# Reshaping a minibinder against ribosomal protein bL9

Our target was large ribosomal subunit protein bL9, from an unclassified Candidatus Margulisiibacteriota bacterium: MRKIRYYKRGVSSVVKVILKNDDKVLGEKGEVVEVSDGYARNFLLPRKLVVIASDNNLKFYESIRKAQAKKLAKLKEDEKAVKDKIEAARVVIKVKAGSNKKLFGSITTEMIATALNAQVGIDLDKRRIIIPAPIKMTGKYTAQAKLKYKLVATVKLDIVPEEQEVDEEQSAE

We began with this 70-residue minibinder: GEEDEEGDEEEDARLERELQRYQRRMMMLKRMLESGEGDDEETLEQLRRAFREFQQSGAFDFFFRMLERQ

The predicted pose of the binder on its target:
Amino acid sequence: MRKIRYYKRGVSSVVKVILKNDDKVLGEKGEVVEVSDGYARNFLLPRKLVVIASDNNLKFYESIRKAQAKKLAKLKEDEKAVKDKIEAARVVIKVKAGSNKKLFGSITTEMIATALNAQVGIDLDKRRIIIPAPIKMTGKYTAQAKLKYKLVATVKLDIVPEEQEVDEEQSAE
Amino acid sequence: GEEDEEGDEEEDARLERELQRYQRRMMMLKRMLESGEGDDEETLEQLRRAFREFQQSGAFDFFFRMLERQ
């Protein structure tokens, strides 16, 4: 290799190495990192903590990790967009309520998921909805939607009474 | 010792075959992920799982021994 240069001073005195074991500072076992040539030569290589990263198998390994990271980043951004859509919306749930604004039952996670999916245009399972406290009256509340990648969205809920019972029954029929 | 050396040669052959199997599987999954065929999340998880299994396998340590000889 006629172009191999050993720069003892100054610029670009780094080499790529593969970690043989997890390291608190450098990274995980199998990770490719760039370190100074002196650090590699005088500390890491003599202690057999790394190997020099130099061939086609290294390119394969790096390409796998890069493809994973790129796709994961895109998937996380897509899920962040879902979170933003949920948090920008105000989800209305119409329910039957008594004379004092009491509901005949509690708002269920299924009711929230159904309304959220319909009004925001997503497909979230009811098991991902968390209601912090039972909702037994009309009013404004919040719930949480557990999304992928440890994201959590706040769902703004408006629990409103159904329109006048007489009007709805007669007009619906 | 002597039995250890012969056992190491058979183990190295097994590990080399295992290494090739891991590499083929990861390459296939990578191509599926890049092409967008199938479910991106499932394919990504399969690739991450395959890579993690490789990292924790004796084939991974064998890969390092081969690199050190070069």
């Amino acid at each position: 290799m006629r172009k191999i240069r050993y720069y003892k001073r100054g610029v670009s005195s780094v080499v790529k190495v593969i970690l043989k074991n997890d390291d608190k500072v450098l990274g995980e076992k199998g990770e490719v990192v760039e370190v100074s040539d002196g650090y590699a030569r005088n500390f890491l290589l003599p202690r057999k903590l790394v190997v020099i990263a130099s061939d086609n198998n290294l390119k394969f390994y790096e390409s796998i990790r890069k493809a994973q990271a790129k796709k994961l980043a895109k998937l996380k951004e897509d899920e962040k967009a879902v979170k933003d859509k949920i948090e920008a919306a105000r989800v209305v749930i119409k329910v039957k309520a008594g004379s004092n604004k009491k509901l005949f039952g509690s708002i269920t996670t299924e009711m929230i998921a159904t309304a959220l999916n319909a009004q925001v245009g997503i497909d979230l399972d009811k098991r991902r909805i968390i209601i912090p406290a039972p909702i037994k009256m009309t009013g404004k509340y919040t719930a949480q939607a557990k999304l992928k990648y440890k994201l959590v969205a706040t769902v703004k809920l408006d629990i409103v009474p159904e329109e006048q019972e007489v009007d709805e029954e007669q007009s619906a029929e | 010792g002597e039995e250890d050396e012969e056992g190491d040669e058979e183990e190295d052959a097994r590990l080399e075959r295992e290494l090739q199997r891991y590499q083929r599987r990861m390459m296939m999954l990578k191509r599926m992920l890049e092409s967008g065929e199938g479910d991106d999340e499932e394919t990504l998880e399969q690739l991450r799982r395959a890579f993690r299994e490789f990292q924790q396998s004796g084939a991974f340590d064998f890969f390092f021994r081969m690199l050190e000889r070069q």

The site centred on a target helix running through Asn57 to Leu75. The binder's first two helices lay against it, meeting the greasy side chains of Phe60, Tyr61 and Ile64 and the polar Gln68 and Lys71. Its third helix reached the target's strand residues Ile18 and Val51. At the edges sat the target's Lys20, Lys29 and Lys148.

Every structure and binding outcome you will meet here was computed, and none was measured. Each variant was built on the current lead, initially the starting design, and compared with it.

## 1. Position 41

Carrying phenylalanine in place of Glu41, the binder was predicted to bind about as well as the current lead, which stayed in place. On the binder's second helix, the glutamate had touched the target's Leu75, formed a salt bridge with Lys148 and hydrogen-bonded to Tyr149. The ring simply rested against Lys148 and Tyr149, so nonpolar contact may have offset the lost polar bonds.

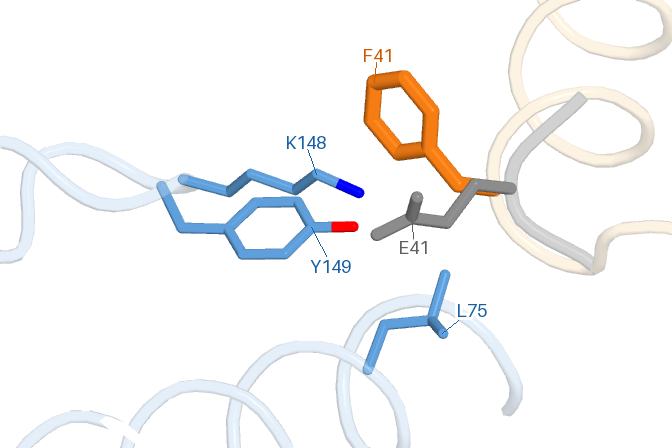
Phenylalanine in place of Glu41 near the target's Leu75, Lys148 and Tyr149, with the old side chain gray, the new one orange and target residues blue. Each close-up shows one of several predicted models, with close polar atoms joined by dashes; the text goes by what most predictions agree on, which may be fewer bonds.

## 2. Positions 44, 60 and 67

Here's the takeaway for methionine in place of Leu44, aspartate in place of Phe60 and phenylalanine in place of Leu67: predicted binding deteriorated sharply. Leu44 had sat against the target's Gln68, Lys71 and Leu72. On the binder's third helix, Phe60 had met the target's Lys29, and Leu67 had grazed Val51. The variant could not be placed reliably, and we cannot single out a cause.

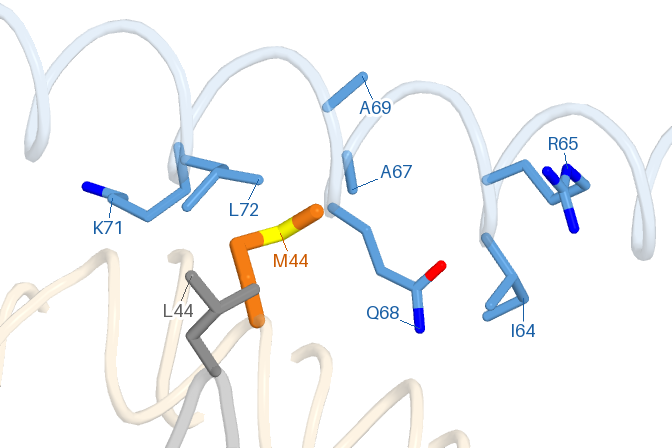
Methionine in place of Leu44, laid onto the earlier pose near the target's Gln68, Lys71 and Leu72.

## 3. Positions 26, 27 and 40

In the variant with isoleucine in place of Met26, serine in place of Met27 and tryptophan in place of Asp40, modelled recognition of the target was far poorer. Both first-helix methionines had covered the target's Phe60, and Met26 also reached Ile64. Asp40, on the second helix, had paired with the target's Lys71. Less greasy cover or the missing charge could have mattered, but no dependable arrangement emerged to tell us.

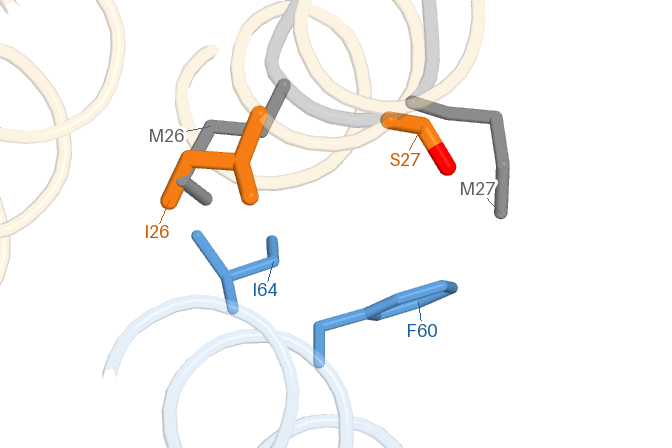
Isoleucine in place of Met26 and serine in place of Met27, by the target's Phe60 and Ile64.

## 4. Position 44

Binding-wise, the variant with valine in place of Leu44 was essentially unchanged in the prediction, and it was not kept. Valine still touched the target's Lys71 and Leu72 but no longer Gln68, while the binder's Phe51 lost the target's Ile64. Apparently a smaller aliphatic group was enough here.

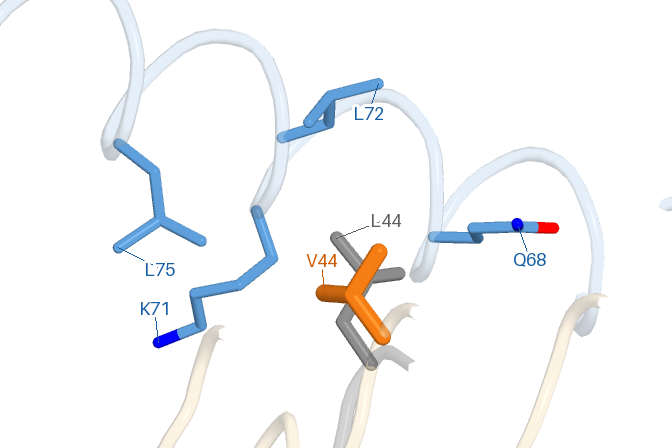
Valine in place of Leu44, near the target's Gln68, Lys71 and Leu72.

## 5. Positions 26, 41 and 67

Carrying alanine in place of each of Met26, Glu41 and Leu67, the binder was expected to be much weaker. This trimmed side chains that had met the target's Phe60 and Ile64, its Lys148 and Tyr149, and, faintly, its Val51. The losses may have added up, though the variant's position on the target was too uncertain to check.

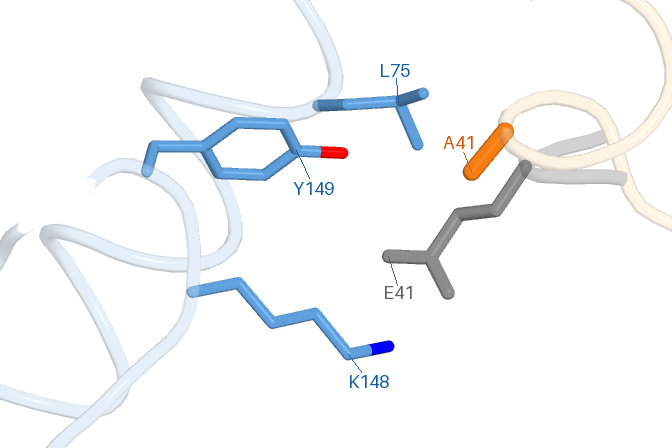
Alanine in place of Glu41, laid onto the earlier pose near the target's Leu75, Lys148 and Tyr149.

## 6. Position 44

The takeaway for phenylalanine in place of Leu44 was that computed binding deteriorated. No trustworthy complex came back. Since leucine and valine had both fitted beside the target's Lys71 and Leu72, we might infer that a rigid ring was too bulky there.

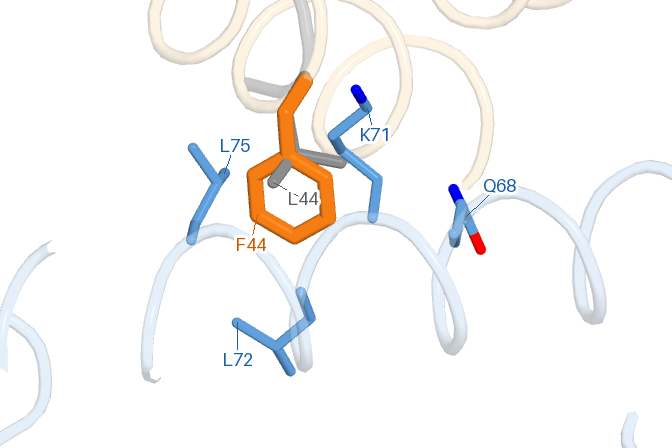
Phenylalanine in place of Leu44, near the target's Gln68, Lys71 and Leu72.

## 7. Positions 40, 47 and 55

With alanine in place of Asp40, aspartate in place of Leu47 and glycine in place of Gln55, predicted recognition was far poorer. All three lay on the binder's second helix. Alanine could not pair with the target's Lys71, aspartate brought charge where leucine had met Ile64 and Gln68, and glycine, which tends to loosen helices, removed light contacts with Lys29, Tyr61 and Arg65. Any could have contributed, and the docking was unresolved.

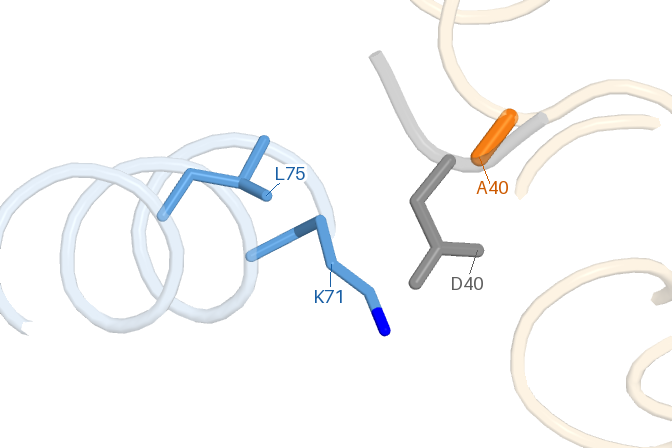
Alanine in place of Asp40, laid onto the earlier pose near the target's Lys71 and Leu75.

## 8. Position 33

Binding-wise, the variant with aspartate in place of Leu33 was predicted to be impaired. This first-helix leucine had leaned on the target's Lys71. You might expect an acid to suit a lysine, but much of lysine is a hydrocarbon chain, and that may be what the leucine used. The new contacts could not be established.

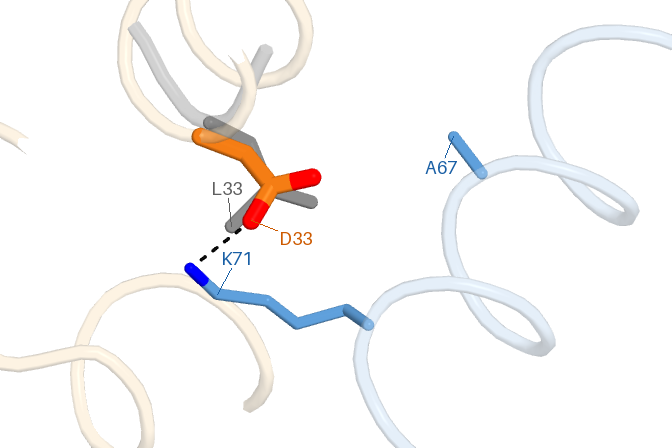
Aspartate in place of Leu33, near the target's Ala67 and Lys71.

## 9. Position 30

Carrying leucine in place of Lys30, the binder was probably much weaker, by the computation. From the first helix, the lysine had stretched across the target's Ser63, Ile64 and Ala67. Perhaps a long, flexible chain with a polar tip suited that surface better than a branched one, but we had no reliable model of the variant to confirm it.

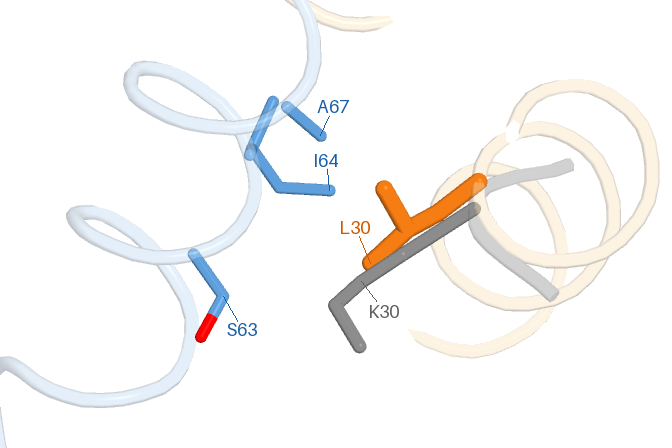
Leucine in place of Lys30, near the target's Ser63, Ile64 and Ala67.

## 10. Positions 44, 63 and 64

Here's the takeaway for glutamine in place of Leu44, leucine in place of Phe63 and tyrosine in place of Phe64: modelled binding fell steeply. On the third helix, Phe63 had touched the target's Asn57, and Phe64 its Ile18 and Val51. Polar groups at binder positions 44 and 64 may have suited their greasy neighbours badly, but the placement was uncertain and the changes could not be separated.

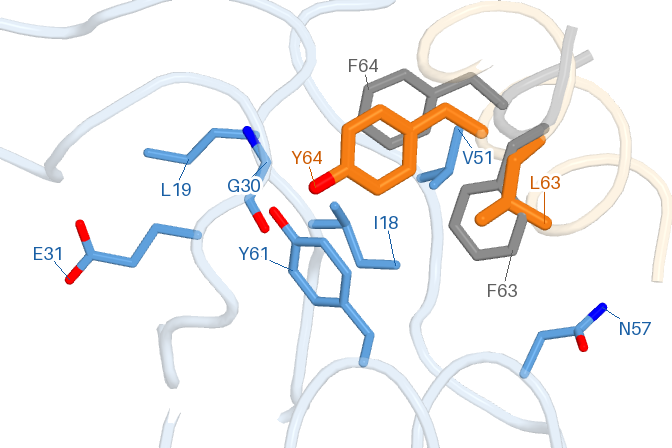
Tyrosine in place of Phe64 and leucine in place of Phe63, laid onto the earlier pose near the target's Ile18, Val51 and Asn57.

## 11. Position 47

In the variant with serine in place of Leu47, predicted recognition improved, and this became the current lead. Serine gave up leucine's contact with the target's Ile64, kept the backbone hydrogen bond to Gln68 and added a side-chain bond to that glutamine. A small, uncharged hydroxyl plausibly suited the amide. Nearby, the binder's Leu33 gained the target's Ala67 and Gln68, while Lys30 lost Ala67.

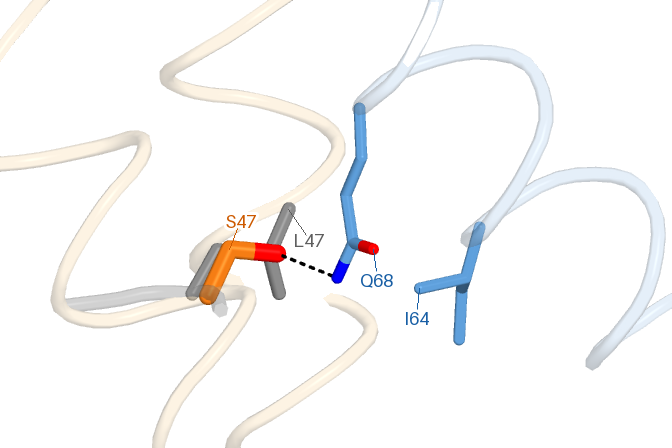
Serine in place of Leu47, near the target's Ile64 and Gln68.

## 12. Position 64

Binding-wise, the variant with leucine in place of Phe64 was computed to be improved, so it took over, carrying Ser47 along. In the previous lead, the ring had touched the target's Ile18, Leu19, Lys20 and Val51. Leucine kept all but Leu19, and the binder's Phe63 lost the target's Leu58. Contact losses alone do not explain a gain, though the smaller side chain may have fitted more comfortably.

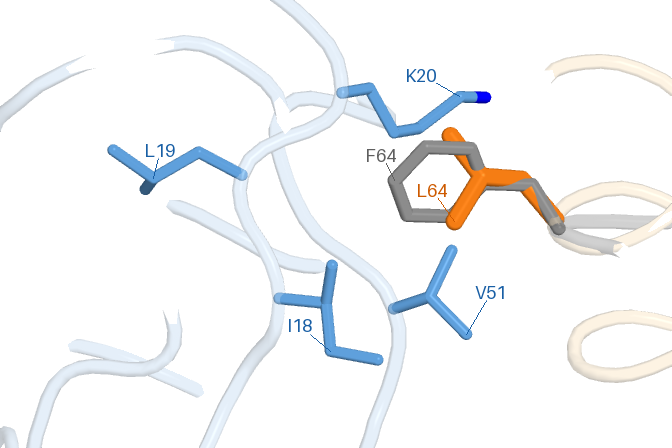
Leucine in place of Phe64, near the target's Ile18, Leu19, Lys20 and Val51.

## 13. Position 67

Carrying isoleucine in place of Leu67, the binder was predicted to be about level with the current lead, which we retained. Isoleucine kept the target's Val51 and added Asn57, but the binder's Leu64 lost Val51. That looked like an even trade.

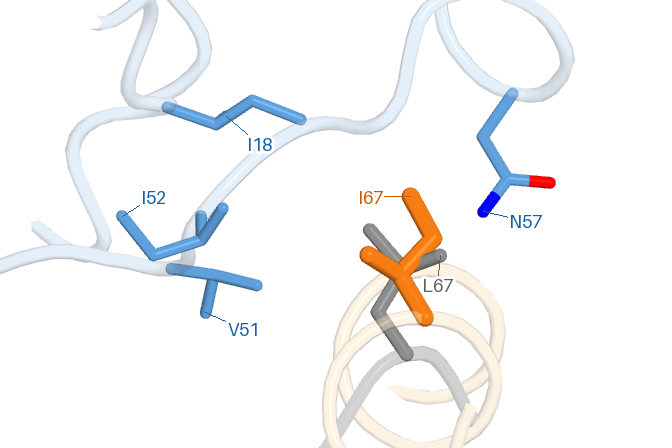
Isoleucine in place of Leu67, near the target's Val51 and Asn57.

## 14. Positions 23, 30 and 41

The takeaway for isoleucine in place of Gln23, threonine in place of Lys30 and methionine in place of Glu41 was a large drop in expected binding. Gln23, on the first helix, had touched the target's Phe60, Lys30 its Ser63 and Ile64, and Glu41 its Leu75 and Lys148. Earlier single changes made position 30 a likelier suspect than 41, but this variant isolated neither and gave no credible complex.

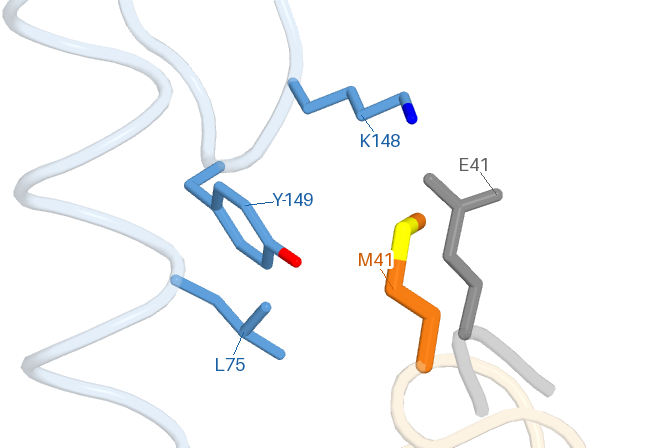
Methionine in place of Glu41, near the target's Leu75, Lys148 and Tyr149.

## 15. Position 33

In the variant with phenylalanine in place of Leu33, modelled recognition was poorer. The ring kept the target's Ala67, Gln68 and Lys71 but lost the backbone hydrogen bond to Lys71. New contacts elsewhere, including a hydrogen bond from the binder's Gln55 to the target's Tyr61, did not compensate. Since aspartate had also fared worse, this spot seemed to need both leucine's size and its greasiness.

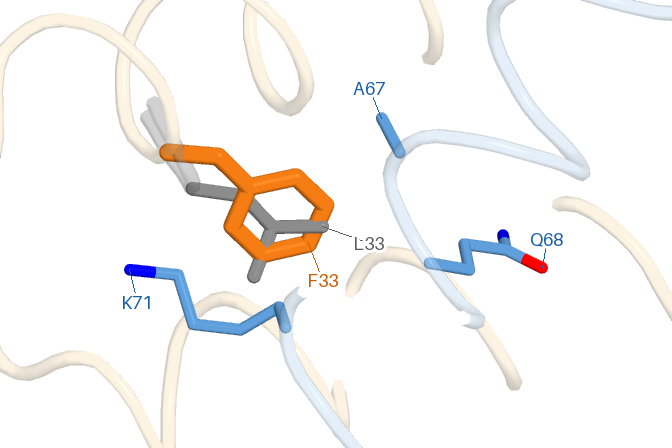
Phenylalanine in place of Leu33, near the target's Ala67, Gln68 and Lys71.

## 16. Position 40

Binding-wise, the variant with proline in place of Asp40 was severely impaired in the prediction. Proline could not form aspartate's salt bridge with the target's Lys71, and it also constrains the backbone. Without a well-defined complex, either explanation remained possible.

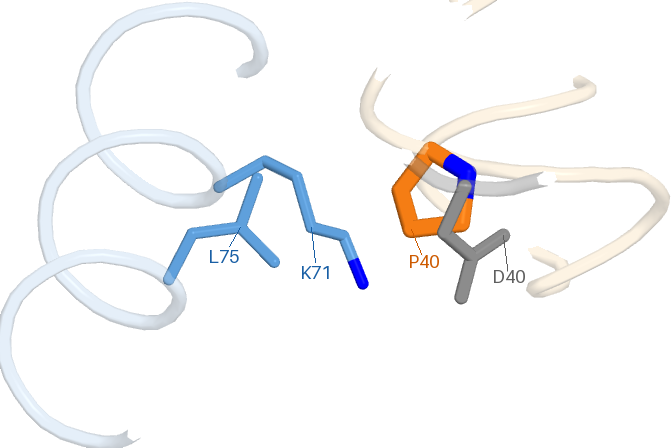
Proline in place of Asp40, near the target's Lys71 and Leu75.

## 17. Position 48

Carrying tyrosine in place of Arg48, the binder was expected to bind much as before, and the current lead stood. Both side chains lay against the target's Gln68 from the second helix, suggesting that this contact did not need a positive charge.

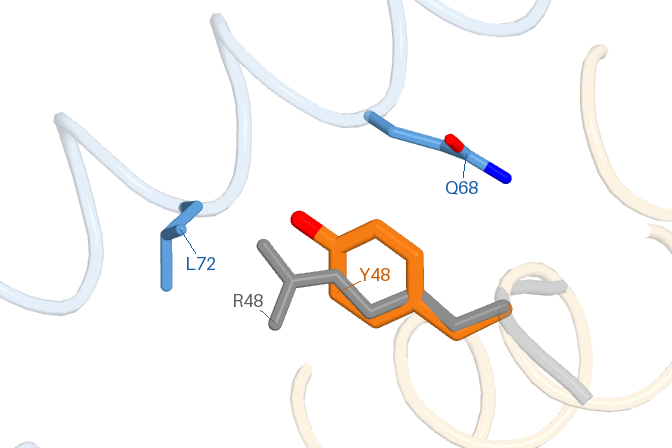
Tyrosine in place of Arg48, near the target's Gln68 and Leu72.

## 18. Positions 26, 63 and 67

Here's the takeaway for leucine in place of Met26, tryptophan in place of Phe63 and isoleucine in place of Leu67: predicted binding improved, and all three were kept. Leu26 preserved the contacts with the target's Phe60 and Ile64. Trp63 kept Tyr61 and exchanged Asn57 for Ile18, while Ile67 added Ala53 and Asn57 to Val51. The binder's Gln55 and Gln70 gained hydrogen bonds to the target's Tyr61 and Asn57, respectively.

Fuller nonpolar coverage may explain the gain. Isoleucine had made little difference alone, however, and the other changes were never tried singly, so the credit stayed with the group.

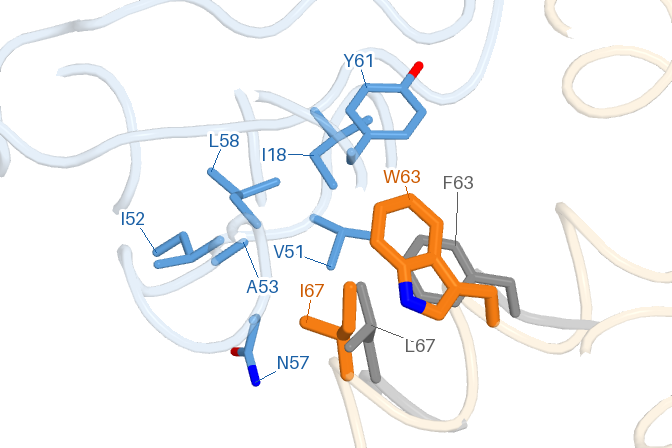
Isoleucine in place of Leu67 and tryptophan in place of Phe63, near the target's Ile18, Val51, Ala53, Asn57 and Tyr61.

## What this target wants

The best design overall carried Leu26, Ser47, Trp63, Leu64 and Ile67. Its interface was modelled with confidence, and it was predicted to bind far better than the starting design.

Here is its sequence: GEEDEEGDEEEDARLERELQRYQRRLMMLKRMLESGEGDDEETLEQSRRAFREFQQSGAFDFWLRMIERQ

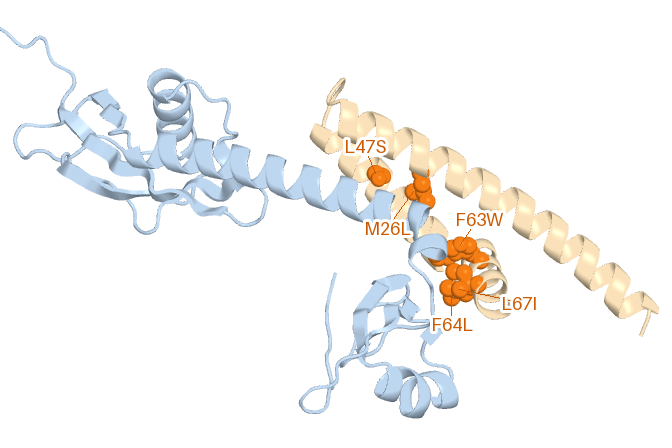
The final complex, with the target pale blue, the binder pale orange and the side chains that differ from the start as orange spheres.

The predictions favored nonpolar cover for the target's greasy patches. The binder's Leu26 and Met27 met the target's Phe60, and its untested Phe51 and Phe54 met Tyr61. Trp63, Leu64 and Ile67 covered the region around the target's Ile18 and Val51, with leucine preferred to phenylalanine at binder position 64.

Along the target's helix, the predictions favored a small hydrogen-bonding serine at binder position 47, facing Gln68, with lysine at 30, leucine at 33 and a modest aliphatic side chain at 44. They also supported keeping Asp40 opposite the target's Lys71, although proline was its only replacement tested alone. Binder positions 41 and 48 were more forgiving, each accepting an aromatic ring.

The changes they advised against were phenylalanine at binder positions 33 or 44, aspartate at 33, leucine at 30 and proline at 40.